The target was a Nif11 family protein from Xanthomonas, possibly a single domain of it: MDTSQPSLFEQLQQRLACASEPLEVLNQFEAELLYAFPAEAPTIVELVASWGYRLGVLTREDLDGFV

The starting binder was a nanobody of 126 residues: QVQLQESGGGLVQAGGSLRLSCAASERTDSINAMGWFRQGPGKEREFAAAIVLSVDFTYYADSVKGRFTISRDNDKNTVYLQMNSLKPDDTAVYYCAAQKSGLVAFLSKARHYDYWGQGTQVTVSS

Computed backbone of the complex, before any changes:
């Protein structure tokens, strides 16, 4: 087991750290996961929305009934 | 600045098929997704289908799954909606829409689309 790799959440957080366009970063991160793991799409969609909210990129209004 | 033009609407008998097209005035890296919404008589506008252009990820409303297929043509900045097994309840004005930035969670939400076509009428007779 490779314990030195950052989690997906930590990878997203790192990408966002100096981002000038946080929504574009979130969008690209989602697209990369959907490309790599298409069978996990429902899970990816929920996680990226939740993480975008948790990390301050998305507002409650942006999610409007999603969760 | 993107302008969207729908085509392919018309009158068809129940059980029939139609193919809608939506041409974008330009294709740029600033467009994340394109989709179709529809508004039936006396109803609110509702989501039908969308495609995320970077990865060809498709998403459908439950009411059209298995009957409608969204696709696109890289060479012409055009998306298509193939509508099969049409029912009278599918009668609506169909609108093409484009999203500059967003997530799959936004695809079904009209408020998250930045550009809209003028609509094309689809009428399904019994």
């Amino acid at each position: 087991m490779d314990t030195s790799q950052p989690s997906l959440f930590e990878q997203l957080q790192q990408r966002l750290a100096c981002a000038s366009e946080p929504l574009e970063v979130l969008n690209q991160f989602e697209a990369e996961l959907l490309y790599a793991f298409p069978a996990e799409a429902p899970t990816i969609v929920e996680l990226v929305a939740s993480w975008g909210y948790r990390l301050g990129v998305l507002t409650r209004e942006d999610l409007d009934g999603f969760v | 600045q993107v302008q969207l033009q729908e085509s392919g609407g018309g009158l068809v008998q129940a059980g029939g098929s139609l193919r809608l097209s939506c041409a974008a005035s330009e294709r740029t890296d600033s467009i994340n997704a394109m989709g179709w919404f529809r508004q039936g008589p006396g109803k609110e506008r509702e989501f039908a289908a969308a495609i995320v252009l970077s990865v060809d990820f498709t998403y459908y409303a439950d009411s059209v799954k298995g009957r409608f297929t969204i696709s696109r043509d890289n060479d012409k900045n055009t998306v298509y909606l193939q509508m099969n097994s049409l029912k009278p309840d599918d009668t609506a004005v169909y609108y093409c829409a484009a999203q500059k930035s967003g997530l799959v969670a936004f695809l079904s939400k009209a408020r998250h689309y930045d550009y809209w076509g003028q609509g094309t009428q689809v009428t399904v007779s019994s």

The site combined helical and loop surfaces of the target. Its helices presented nonpolar residues such as L23, L26, V45 and V48 alongside the polar N27 and E30, while the stretch from V57 to F66 included the acidic E61, D62 and D64. The nanobody made most of its contacts through CDR3, with additions from CDR1 and CDR2. Residues are numbered sequentially along each chain, not by an antibody scheme. All structures and binding effects described here were computed, not measured. Each trial edited the best design so far, called the parent sequence.

Trial 1 changed H to N at position 112 in CDR3, where the histidine only grazed target D62. Given this edit, the variant was expected to fall short of the parent sequence in binding the target. It had no reliable pose, so the reason could not be read from its contacts.

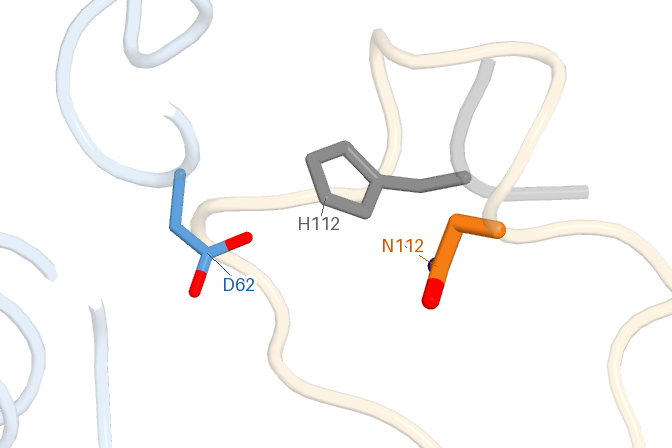
H to N at binder position 112 near target D62, with the old side chain in gray, the new one in orange and target residues in blue. Here and below, any dashes link polar atoms that lie close in one sampled model; a bond that most other predictions lack is treated as absent in the text.

Trial 2 changed N to R at position 32 in CDR1, where the asparagine hydrogen-bonded to target N27. Predicted binding after the edit was weaker. The arginine formed a salt bridge with target E30, but the bond to N27 was gone, and binder L103 lost contact with target V48. The new charge pair apparently did not repay the loss of a short polar link and some nonpolar packing.

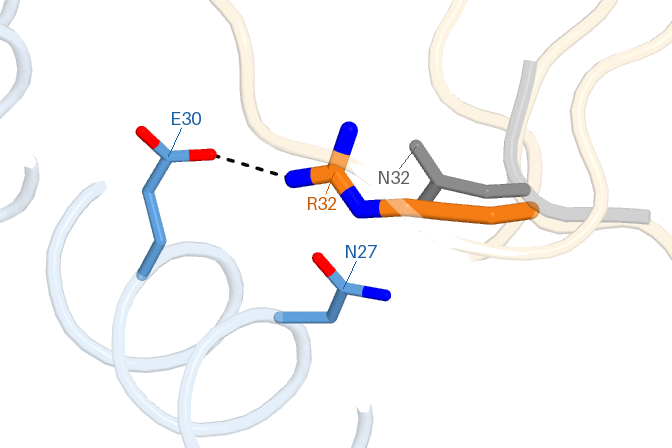
N to R at binder position 32, with target N27 and E30.

Trial 3 changed G to Q at position 102 in CDR3, where the glycine lay in marginal contact with target N27. In the computed comparison of binding, the advantage went to the parent sequence. The glutamine packed against N27 and made a backbone hydrogen bond with it, and binder V104 reached target F66. However, binder N32 lost its own bond to N27, and L103 left target V48. Making room for a side chain probably displaced these neighbors.

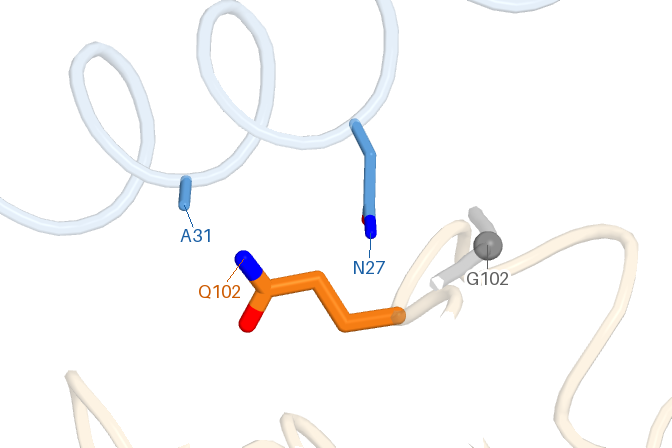
G to Q at binder position 102, with target N27 and A31 and the old binder laid onto the new pose.

Trial 4 replaced the same glycine beside target N27, changing G to D at position 102. With aspartate in place, the binder was predicted to underperform the parent sequence by a wide margin. No dependable pose emerged. Crowding may again have mattered, perhaps compounded by a negative charge brought toward an acidic surface.

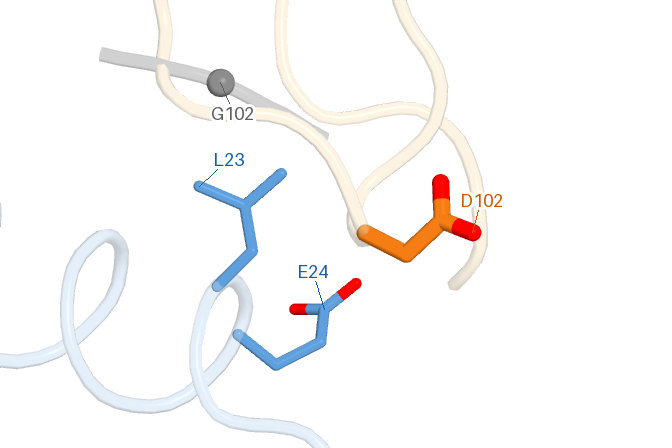
G to D at binder position 102, with target L23 and E24 and the variant laid onto the earlier design's pose.

Trial 5 made two CDR3 edits, S to D at position 101 and H to G at position 112. The serine had rested against target L23, and the histidine had brushed target D62. Given the pair, the variant was expected to bind less well than the parent sequence. D101 sat close to the like charge of target E24, and G112 kept no steady contact, although binder K109 gained packing on target F66. Repulsion was a plausible cause, but the effects of the two edits could not be separated.

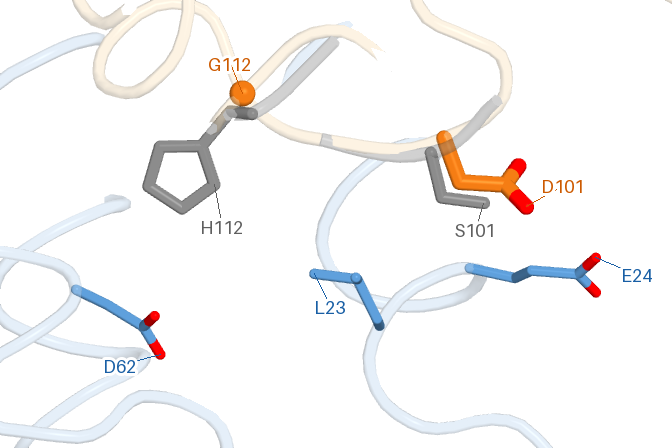
S to D at binder position 101 and H to G at position 112, with target L23, E24 and D62.

Trial 6 combined N to S at position 32 with L to H at position 103 in CDR3. The asparagine had bonded to target N27, and the leucine had nestled among target L26, E30, V48 and L58. Modelled binding after these edits was much weaker, and the variant could not be placed with confidence. A polar ring may have suited the largely nonpolar pocket poorly, and serine may have been too short to reach N27. Neither edit was tested alone.

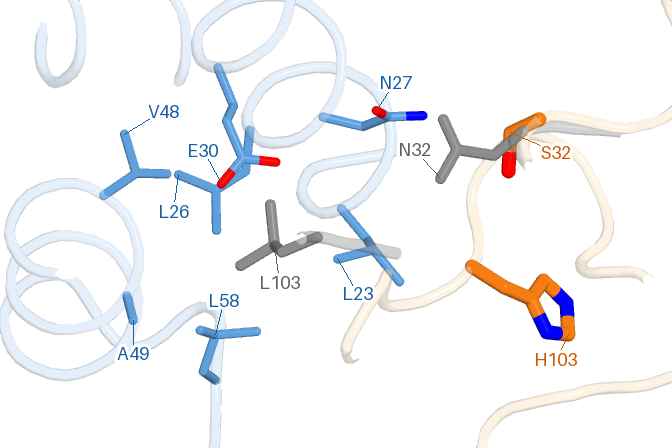
N to S at binder position 32 and L to H at position 103, with target residues including L26, N27, V48 and L58 and the variant laid onto the earlier design's pose.

Trial 7 changed L to Y at position 103 and V to Y at position 104. The leucine occupied the pocket just described, while the valine packed on target E30 and V45 and made a backbone hydrogen bond with E30. The predicted advantage in binding lay heavily with the parent sequence. The variant's pose was uncertain. Two large rings with polar tips may have been too much for spaces that had held compact aliphatic groups.

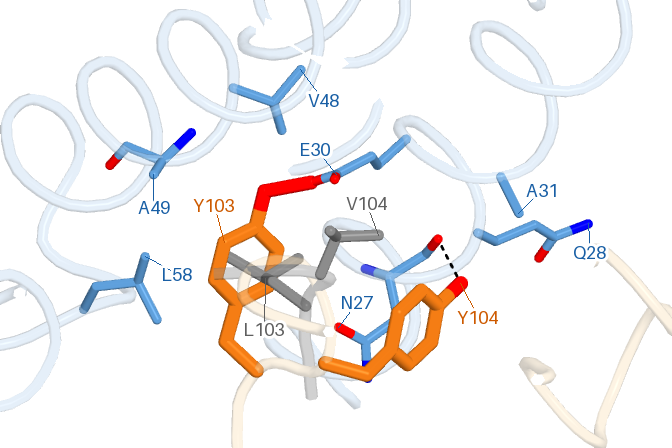
L to Y at binder position 103 and V to Y at position 104, with target residues including N27, E30, V48 and L58.

Trial 8 changed S to I at position 54 in CDR2 and F to V at position 106 in CDR3. The serine had scarcely met target A31, and the phenylalanine had lain against target L58 and D62. With both edits in place, the binder was predicted to outperform the parent sequence. I54 still only grazed A31, and V106 touched D62 alone. Nearby, binder R111 gained packing on D62 and binder H112 gained a hydrogen bond to it. The smaller residue at 106 may have let CDR3 settle closer, though this trial alone could not assign the credit. Both edits were carried forward into a new parent sequence.

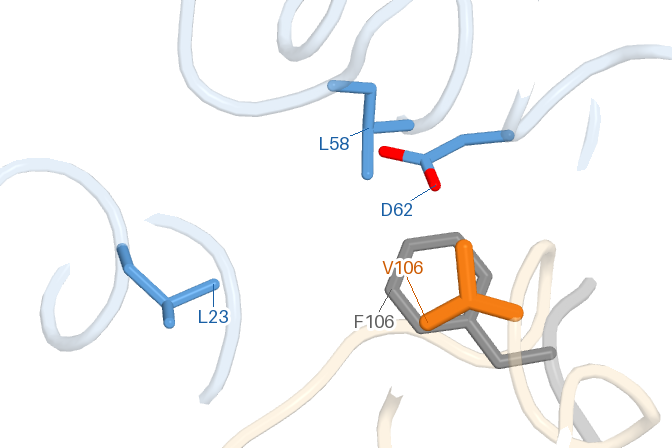
F to V at binder position 106, with target L23, L58 and D62.

Trial 9 changed V back to F at position 106, where the valine packed on target D62, and left I54 in place. Given this reversal, the variant was expected to fall far short of the parent sequence in binding. The ring regained target L58, but binder G102 lost a backbone hydrogen bond to target N27, L103 lost target V48, and R111 no longer packed on target E61. The bulk of phenylalanine seemed to disturb the fit along the whole loop. This comparison isolated the value of V106, while that of I54 remained unknown.

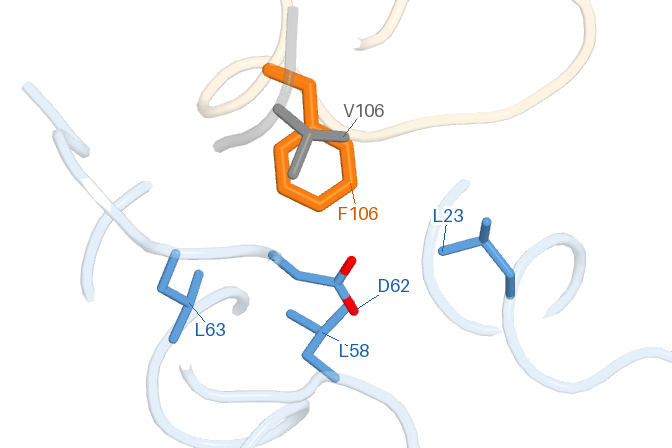
V to F at binder position 106, with target L23, L58, D62 and L63.

Trial 10 changed H to R at position 112, where the histidine now packed on target D62 and hydrogen-bonded to it. Predicted binding after the edit was stronger. The arginine formed a salt bridge with D62 and a hydrogen bond to the backbone of target V57, and binder N32 added packing on target N27. Length and positive charge probably let one side chain serve both partners, which the short, neutral asparagine tried earlier was unlikely to do. R112 joined the parent sequence.

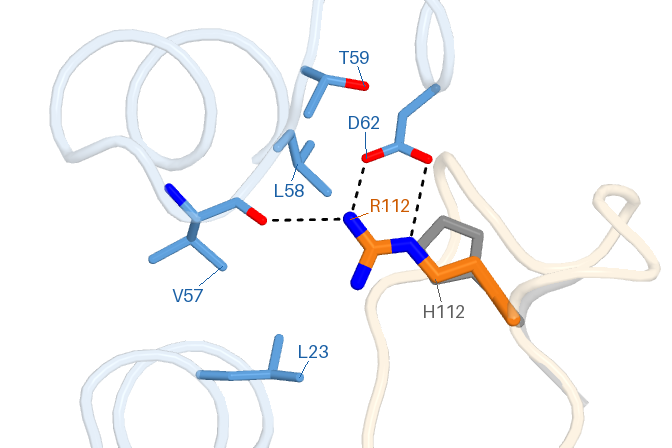
H to R at binder position 112, with target residues including V57, L58 and D62.

Trial 11 changed S to I at position 101, where the serine touched target L23. The computed comparison of binding with the parent sequence was roughly a tie. The isoleucine spread across target L23, E24 and N27, and binder L103 also reached L23 and N27, while binder N32 lost its packing on N27. The added contacts brought no clear predicted benefit, perhaps because covering polar groups with a nonpolar side chain earns little. S101 was retained.

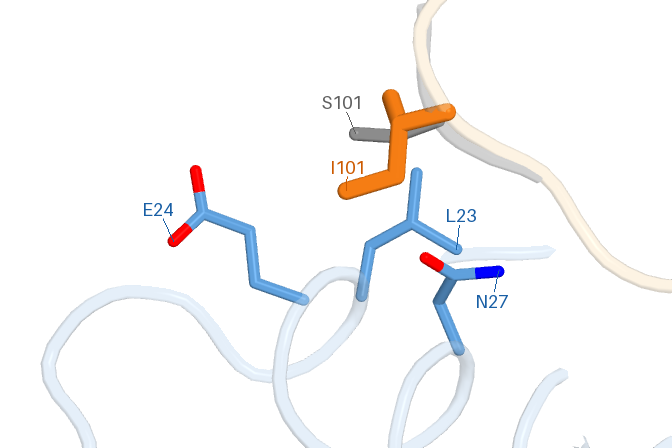
S to I at binder position 101, with target L23, E24 and N27.

Trial 12 paired S to I at position 101 with L to F at position 103. The serine had contacted target L23, and the leucine target L26, E30, V48 and L58. With the pair in place, the binder was predicted to underperform the parent sequence badly. I101 made the same contacts as before, while F103 kept L26, V48 and L58 but exchanged E30 for L23 and N27. Packing was also lost between binder N32 and target N27, binder V55 and target A31, and binder R111 and target E61. Since I101 alone had been about neutral, the phenylalanine was the likely cause, at least in this combination. It was nonpolar, so size and shape probably mattered in this pocket too.

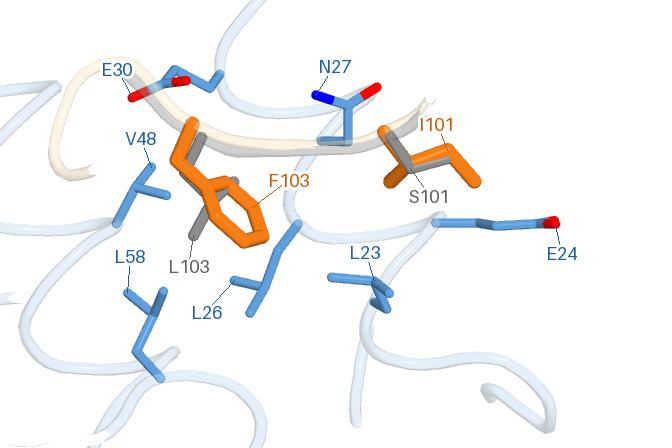
S to I at binder position 101 and L to F at position 103, with target residues including L23, L26, N27, V48 and L58.

Trial 13 changed G to F at position 102, where the glycine made a backbone hydrogen bond with target N27. Given this edit, the variant was expected to bind far less well than the parent sequence. The phenylalanine kept that bond and packed on N27, but binder N32 lost all contact with N27, and binder L103 traded target E30 for L23. Neutral polar, acidic and aromatic replacements had now all lowered predicted binding, suggesting that the position needed the small size or backbone freedom of glycine.

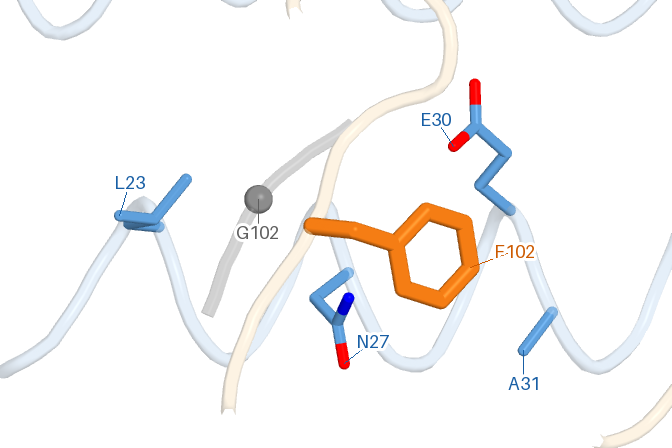
G to F at binder position 102, with target L23, N27, E30 and A31.

Trial 14 changed A to K at position 105 in CDR3, where the alanine leaned on target F66. Modelled binding after the edit was about the same. The lysine formed a salt bridge with target E46 and ran along A49, L63 and V67, but the F66 contact disappeared and binder R111 lost its packing on target D62. These losses, with the cost of ordering a flexible side chain, may have offset the gains. A105 stayed in the parent sequence.

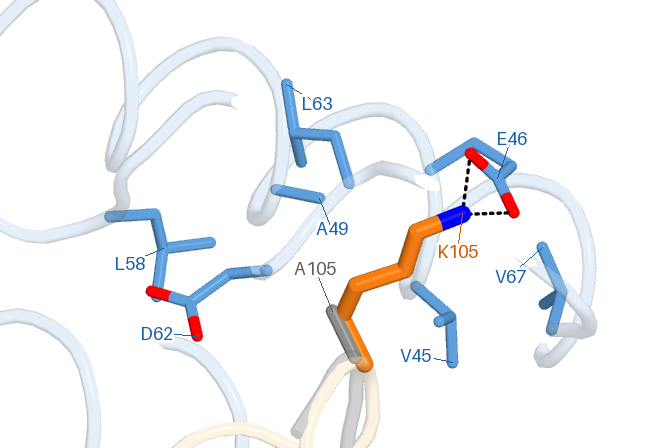
A to K at binder position 105, with target residues including E46, A49, L63 and V67.

Trial 15 changed V to N at position 106 and R to H at position 111 in CDR3. The valine had packed on target D62. The arginine had packed on target E61 and D62, hydrogen-bonded to the backbone of E61 and formed a salt bridge with D62. In predicted binding, the parent sequence held a large advantage. N106 bonded to the backbone of D62, but H111 made no lasting contact. Binder R112 also lost its bond to target V57, and binder V55 left target A31. Losing the arginine's network was a plausible explanation, although the asparagine may have contributed.

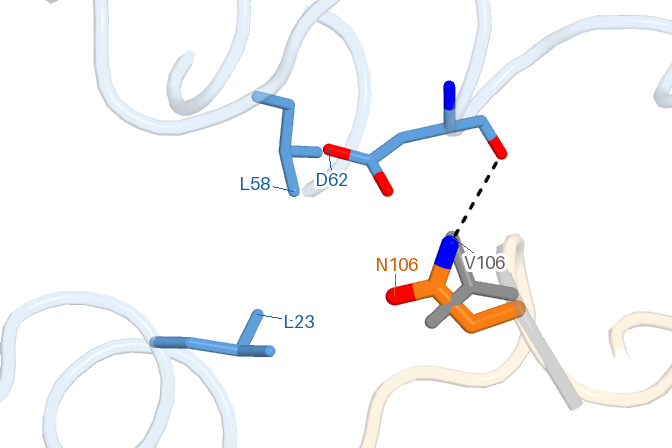
V to N at binder position 106, with target L23, L58 and D62.

Trial 16 changed A to G at position 105 and R to G at position 112. The alanine had touched target F66, and the arginine had engaged target D62 and the backbone of V57. With both glycines in place, the binder was predicted to fall well below the parent sequence, and no trustworthy pose was found. The edits removed contacting side chains and probably loosened CDR3, but their separate shares were unknown.

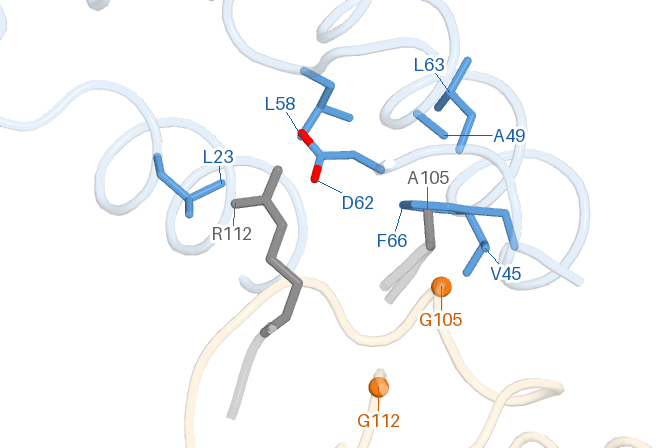
A to G at binder position 105 and R to G at position 112, with target residues including L58, D62 and F66.

The best design overall was the one from trial 10, carrying S to I at position 54, F to V at position 106 and H to R at position 112. It was predicted to bind far better than the starting nanobody, with moderate confidence in the modelled interface.

Its sequence was: QVQLQESGGGLVQAGGSLRLSCAASERTDSINAMGWFRQGPGKEREFAAAIVLIVDFTYYADSVKGRFTISRDNDKNTVYLQMNSLKPDDTAVYYCAAQKSGLVAVLSKARRYDYWGQGTQVTVSS

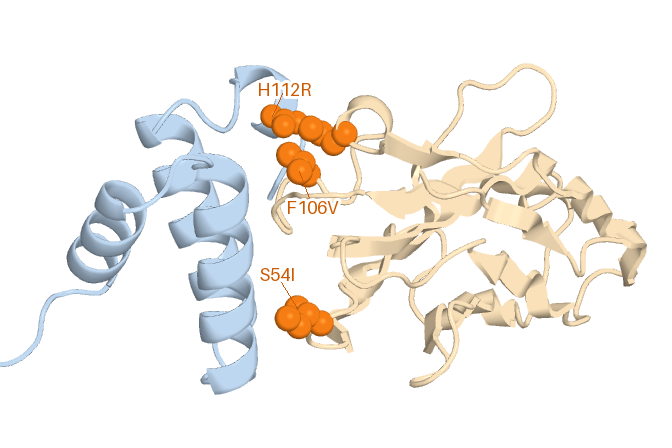
The whole final complex, with the target in pale blue, the binder in pale orange and the side chains that differ from the start as orange spheres.

Against this target, the predictions favored a closely fitting CDR3 with a compact nonpolar core. Binder L103 sat among target L26, E30, V48 and L58, and binder V104 lay against target E30 and V45. Glycine was preferred at position 102 and asparagine over arginine at position 32, with G102 and N32 both bonded to target N27. At position 106, valine was clearly preferred to phenylalanine. The acidic region around target E61 and D62 appeared to suit long, positive side chains, supplied by binder K109, R111 and R112, with the most direct evidence at position 112. In CDR2, V55 covered target A31 and Y35 and F57 met target L34, but neither was varied.

Positions 101 and 105 tolerated isoleucine and lysine, respectively, without predicted gain. The predictions argued against side chains at 102 and, less conclusively because the edits came in pairs, against rings at 103 and 104, a negative charge at 101 near target E24, and replacement of the arginines at 111 and 112. An added contact or salt bridge was not enough by itself, and the favored edits were those that largely preserved the neighboring contacts.